A leucine on a loop of the target, the arsenite efflux transporter metallochaperone ArsD from Bacillaceae, met the starting binder in two ways: it lay against an aromatic ring, and its backbone formed a hydrogen bond with a histidine. All structures here were computed and all binding outcomes predicted from them, not measured.

Target sequence: MATIEIFDPALCCATGVCGPSVDPELTRIATAIFLLEKRGIDIKRYNLANDAQFFVNEIKVQQLLEEKGIDVLPVVLVNKEVKKLGDYPTNDELEQWTGIPKMDLDKKEEKSKGISLL

Starting 82-residue minibinder: SDEEEIEQIIPHIYLLAAMAKKNPEILRLVRRLLRRVKKGSVSARDAVKGAEKILRKVKKNGKKEKPIIKFLEFFIKRFKRQ

Backbone model:
Amino acid sequence: MATIEIFDPALCCATGVCGPSVDPELTRIATAIFLLEKRGIDIKRYNLANDAQFFVNEIKVQQLLEEKGIDVLPVVLVNKEVKKLGDYPTNDELEQWTGIPKMDLDKKEEKSKGISLL
Amino acid sequence: SDEEEIEQIIPHIYLLAAMAKKNPEILRLVRRLLRRVKKGSVSARDAVKGAEKILRKVKKNGKKEKPIIKFLEFFIKRFKRQ
């Protein structure tokens, strides 16, 4: 089972709803993380604004910040190895790393045809 | 509270020190700020003012310091109050 850690620069809430605008990519990744967690996947998201201690404690991330600055974020680690820089993982990448089908990482995945016939 | 904000500030200053490690002049300024903040002798507002002074110094050093500049701007924006 993969352990996924996402180190991101977002200044606002994890859902991507920040003041007058919504960032759909932040909303997408927040939804995907929530659904992966429900399925028992060890996935964590660290926000530079509030979780800086995790950036300090992760030498690979600290070194990337030293070399490239804040623009290197988001940084994605899978099993403590850097797998992506500069963007959040896509749902395809999350499927690749976790085995959870990407179509299960959407808000509307709960419908079951078998149950609804009762 | 100011105390909770100072606790959030400390790890950012550690990251700034890591980013400044090849620039001894800037590193000395960052370490001085860190000591004052950990000692509890400055408010969160004063810590931000200290970072602003460091930012002005770094900008005079030129283009090699661009990653540090962007981090300092993020830090100041994060902790600056109205």

That leucine was the target's L48. Along the binder's first helix, Q8, P11 and H12 met the target between L48 and Q53, while Y14, L15, A18 and M19 covered target F55, V56, Q62 and L65. The binder's fourth helix reached target L48, A49, N50, K68 and D71. Each mutant was made from the current lead, initially this design.

## Mutant 1: Y14->T, L15->Y, F74->K

With Y14->T, L15->Y and F74->K, the predicted grip was far looser than before. No reliable pose emerged. L15 had nestled against target F55, V56 and L65, Y14 against V56, and F74 against L48 and A49. Crowding one hydrophobic patch and bringing charge to another could each have hurt.

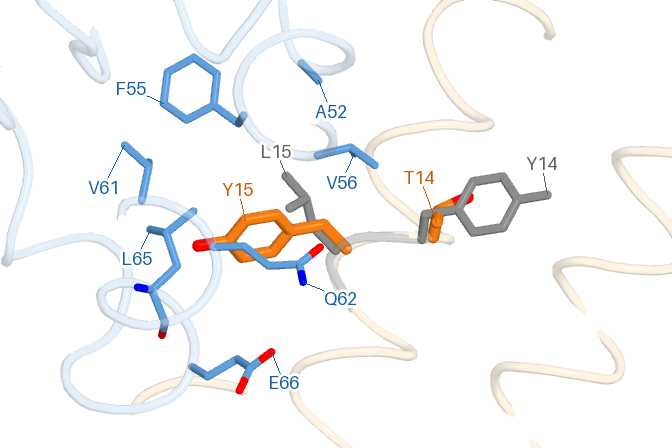
L15->Y and Y14->T overlaid on the earlier pose near target F55, V56 and L65, with old side chains gray, new ones orange and target residues blue. Dashes in these pictures mark polar contacts in a single prediction; some don't hold up in repeat predictions, and the text doesn't count them.

## Mutant 2: A18->G

Checked in silico, A18->G looked like an upgrade, and it became the current lead. The first-helix alanine had rested on target Q62, whereas glycine only grazed target E66. These contacts did not explain the gain, particularly as glycine usually destabilizes helices.

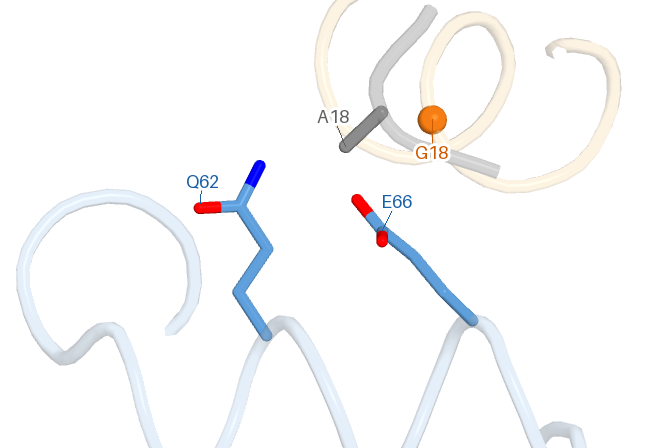
A18->G beside target Q62 and E66.

## Mutant 3: Y14->N, F74->K, K77->R

Carrying Y14->N, F74->K and K77->R, the design was expected to bind far more weakly than the current lead. Its placement was uncertain. Y14 had only brushed target V56 and K77 had lacked a steady partner, so suspicion fell on putting lysine where F74 had met the nonpolar target residues A10, L48, A49 and I70.

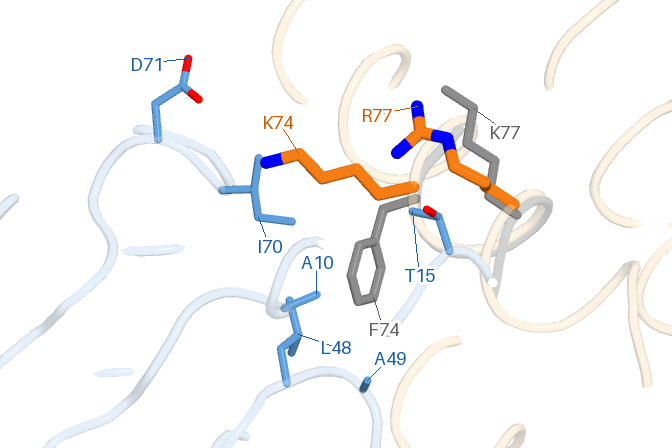
F74->K and K77->R overlaid on the earlier pose near target A10, L48 and I70.

## Mutant 4: Q8->K

The Q8->K mutant's modelled hold was much looser. Q8 had merely skimmed target N50, yet lysine left no dependable pose. So light a contact hardly explained the loss, though a longer, positive side chain may have fitted poorly there.

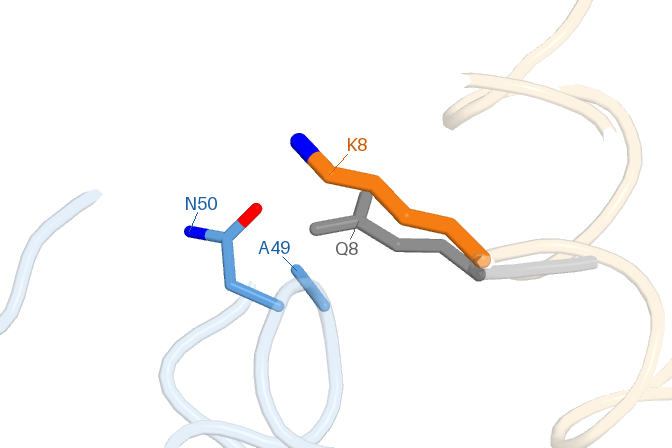
Q8->K beside target A49 and N50.

## Mutant 5: H12->S, F79->M, Q82->A

In the computation, H12->S, F79->M and Q82->A amounted to a large downgrade. The complex was poorly defined. F79 had scarcely reached target A49, and terminal Q82 had held no steady contact. H12, however, had bonded to the target's L48 backbone and leaned on A52, and serine was probably too short to do likewise.

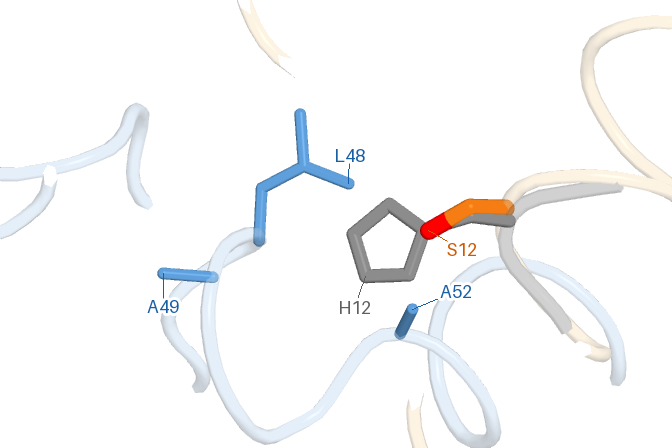
H12->S overlaid on the earlier pose near target L48, A49 and A52.

## Mutant 6: R78->E

With R78->E, predicted binding was far weaker than the current lead's. The fourth-helix arginine had lain against target A49, hydrogen bonding to its backbone and to target N50. Glutamate gave no convincing pose, perhaps because negative charge suited the loop's carbonyl oxygens badly.

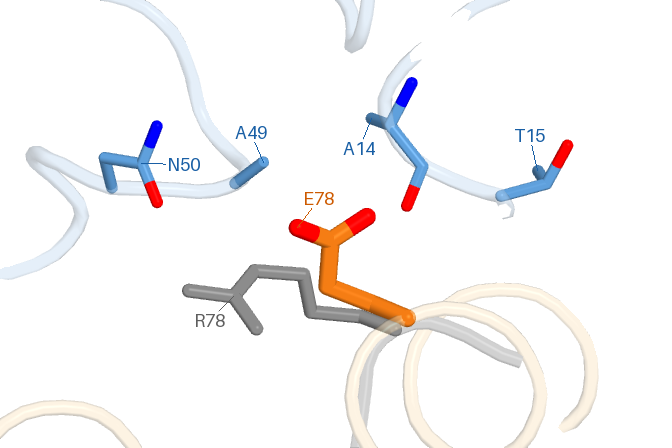
R78->E overlaid on the earlier pose near target A49 and N50.

## Mutant 7: K21->R, F74->Y, R78->F

Together, K21->R, F74->Y and R78->F tightened the predicted grip, and all were carried forward. R21, in a binder loop, kept the salt bridge to target E66 and added packing. Y74 retained target A10, L48 and I70 but left A49, which F78 covered without arginine's hydrogen bonds. H12 also gained contact with target A49, and Y14 with target V56. Better packing may have outweighed the lost bonds, but no single mutation could be credited.

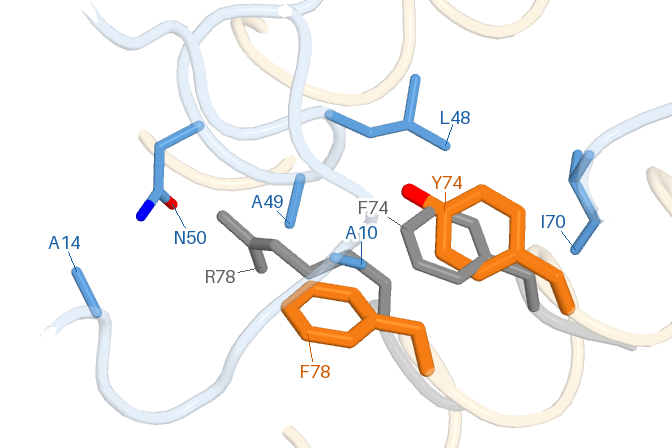
F74->Y and R78->F beside target A10, L48, A49 and I70.

## Mutant 8: H12->Y, L15->R, F78->L

Modelled together, H12->Y, L15->R and F78->L looked like a severe downgrade. No trustworthy arrangement remained. Arginine plausibly disrupted L15's hydrophobic seat on target F55, V56 and L65, although replacing the histidine bonded to target L48, or the ring on target A49, could also have mattered.

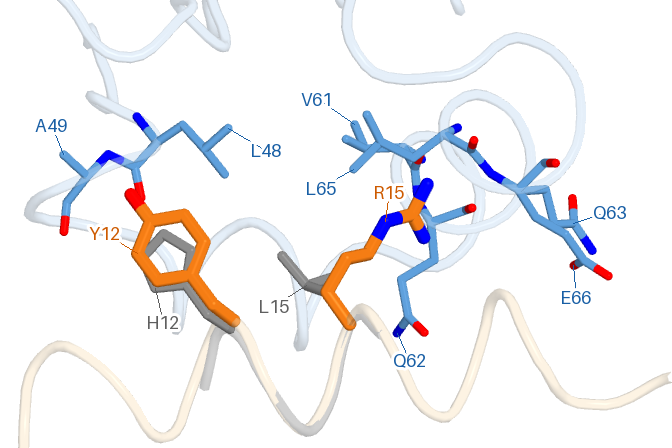
L15->R and H12->Y overlaid on the earlier pose near target L48, Q62 and L65.

## Mutant 9: G18->A, Y74->F, F78->K

Bearing G18->A, Y74->F and F78->K, the binder was predicted to be much weaker. A18 regained target Q62 and K78 added a bond to the target's A49 backbone, but position 74 lost target I70 and L15 lost target L65. The new hydrogen bond apparently could not repay the lost hydrophobic packing.

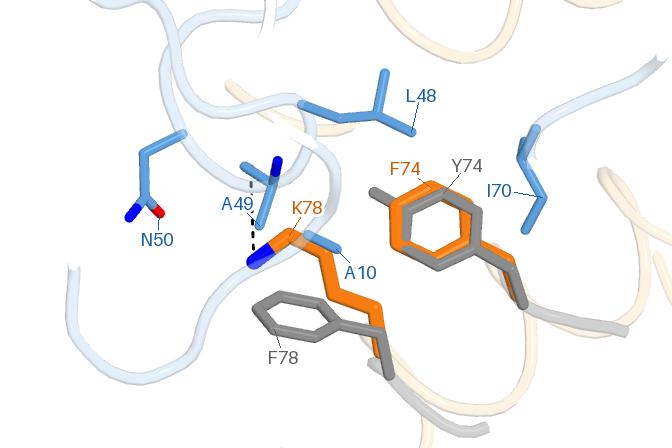
Y74->F and F78->K beside target L48, A49 and I70.

## Mutant 10: K53->R

The K53->R mutant's computed grip was about the same, and the current lead stayed. Neither side chain at this third-helix position steadily touched the target, and the charge was unchanged.

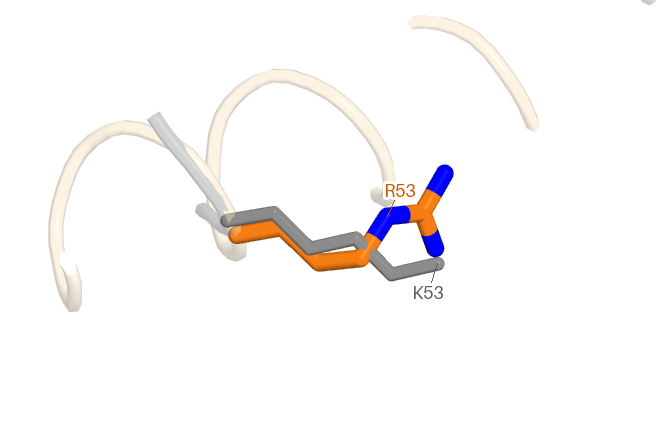
K53->R, with no target residue near enough to draw.

## Mutant 11: H12->L

Tested in silico, H12->L appeared to be a major step down. Leucine lay against target L48 and A52, but lost A49 and the bond to the L48 backbone. Elsewhere, binder Y74 gained target L11, while binder P11 lost target Q53. This lone mutation suggested that nonpolar contact could not replace histidine's hydrogen bond.

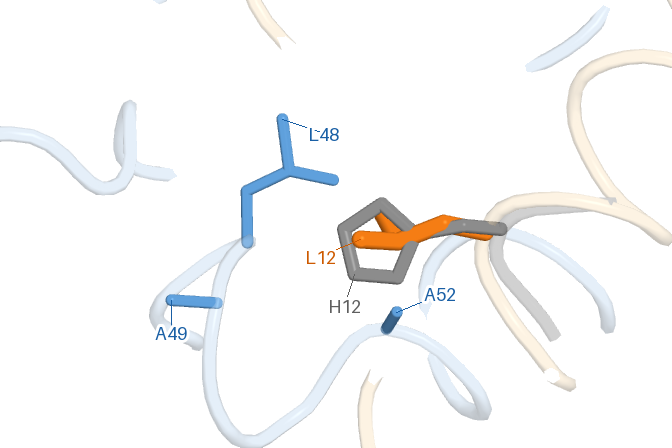
H12->L beside target L48, A49 and A52.

## Mutant 12: Q8->M, P11->T, Y74->Q

Carrying Q8->M, P11->T and Y74->Q, the design had far weaker expected binding. It found no clear pose. Q8 had made only glancing contacts, but P11 had fitted against target A52 and Q53, and Y74 against target A10, L48 and I70. Exchanging both rings for polar side chains probably cost packing.

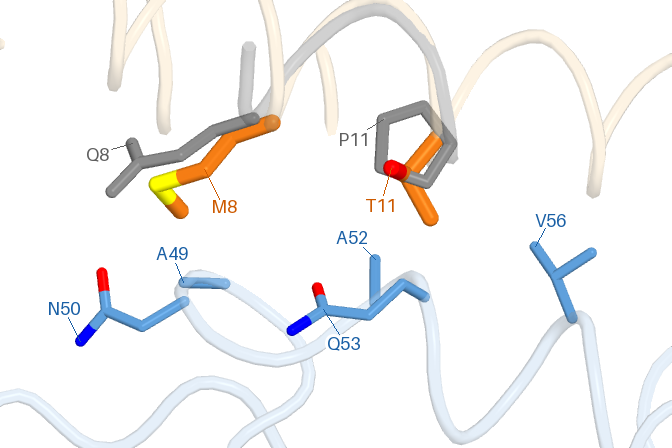
P11->T and Q8->M overlaid on the earlier pose near target N50, A52 and Q53.

## Mutant 13: P11->E, M19->A, F71->L

After P11->E, M19->A and F71->L, the modelled grip was far looser. The binder could not be placed reliably. Glutamate may have brought unwelcome charge beside target A52, while alanine lacked methionine's reach toward target L65. F71 had only brushed target L48 and I70.

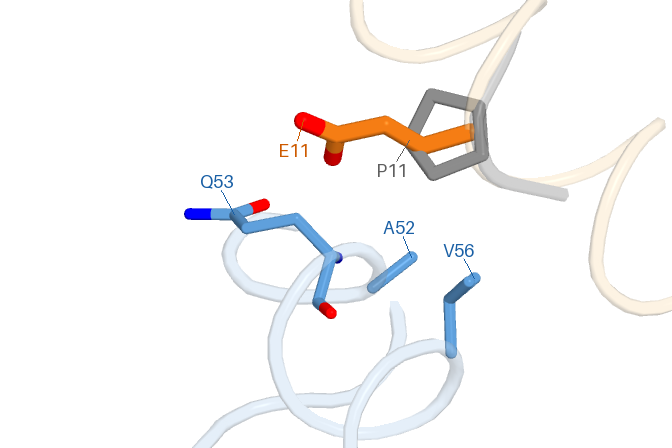
P11->E overlaid on the earlier pose near target A52, Q53 and V56.

## Mutant 14: G18->K, K49->R, V58->A

By computation, G18->K, K49->R and V58->A were an upgrade, and all entered the current lead. Where glycine had grazed target E66, K18 rested on target Q62, and M19 gained target E66. Binder positions 49 and 58, in the third helix, had no steady target contact before or after. Lysine's reach and greater helix propensity may have helped, though its effect was not isolated.

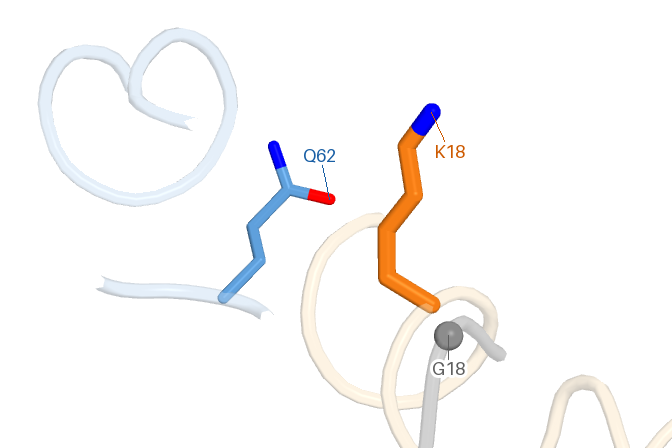
G18->K beside target Q62.

## Mutant 15: Y14->V, M19->W, K22->P

With Y14->V, M19->W and K22->P, the binder was computed to be much weaker than the current lead. Its pose was unresolved. Y14 had covered target V56, M19 had spanned target L65 and E66, and K22 had skimmed E66. Valine's short reach, tryptophan's bulk or proline's constraint on the loop could each have been responsible.

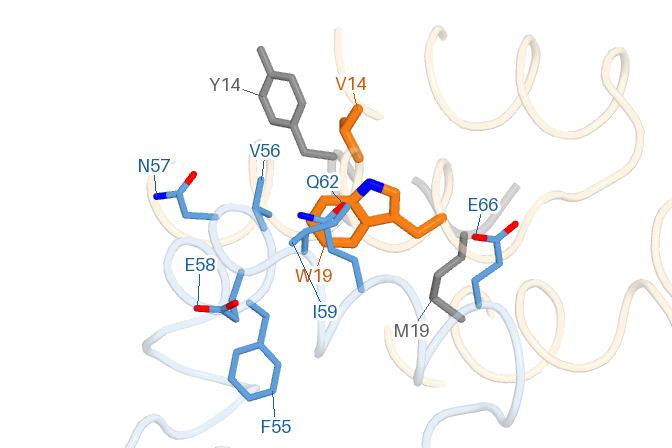
M19->W and Y14->V overlaid on the earlier pose near target V56, Q62 and E66.

## Mutant 16: Q8->E, Y14->F, R21->E

The predicted hold with Q8->E, Y14->F and R21->E was far looser. No credible pose emerged. Q8 had by now hydrogen bonded to target N50, Y14 had rested on target V56, and R21 had paired with target E66. Turning that salt bridge into repulsion was a plausible, unproven cause.

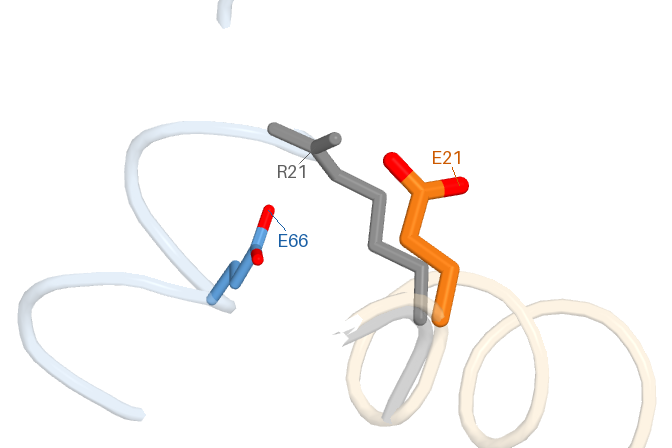
R21->E overlaid on the earlier pose near target E66.

## The resulting design

Mutant 14 was the best overall, with far better predicted binding than the start. It carried A18->K (by way of glycine), K21->R, K49->R, V58->A, F74->Y and R78->F.

Final sequence: SDEEEIEQIIPHIYLLAKMARKNPEILRLVRRLLRRVKKGSVSARDAVRGAEKILRKAKKNGKKEKPIIKFLEYFIKFFKRQ

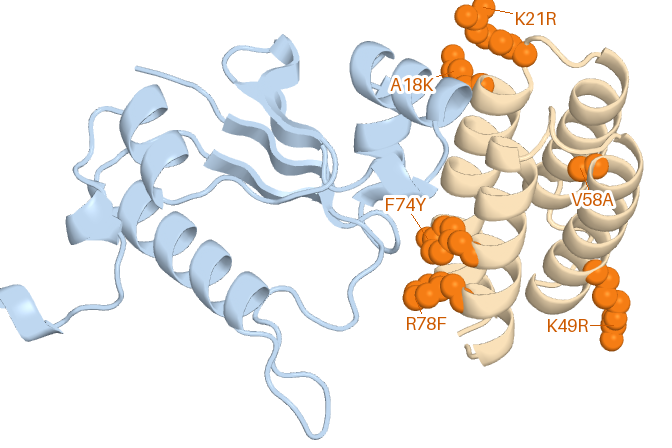
The final complex, with the target pale blue, the binder pale orange and side chains differing from the start as orange spheres.

## What this target wanted

The predictions favored hydrophobic packing from two binder helices. In the confidently modelled final interface, compact P11 met target A52 and Q53, while Y14, L15 and M19 covered target F55, V56 and L65. Aromatic F71, Y74 and F78 covered target A10, L48, A49 and I70.

They also favored well-placed polar groups: histidine at binder position 12 for the target's L48 backbone, neutral glutamine at 8 for target N50, and positive residues at 21 and 70 for target E66 and D71, though 70 was never varied. Position 18 followed no simple size rule.

The clearest things to avoid, each predicted to be costly alone, were lysine at 8, leucine at 12 and glutamate at 78. Charge at 11, 15 or 74, or a negative residue at 21, also fared badly, but was only tried alongside other mutations.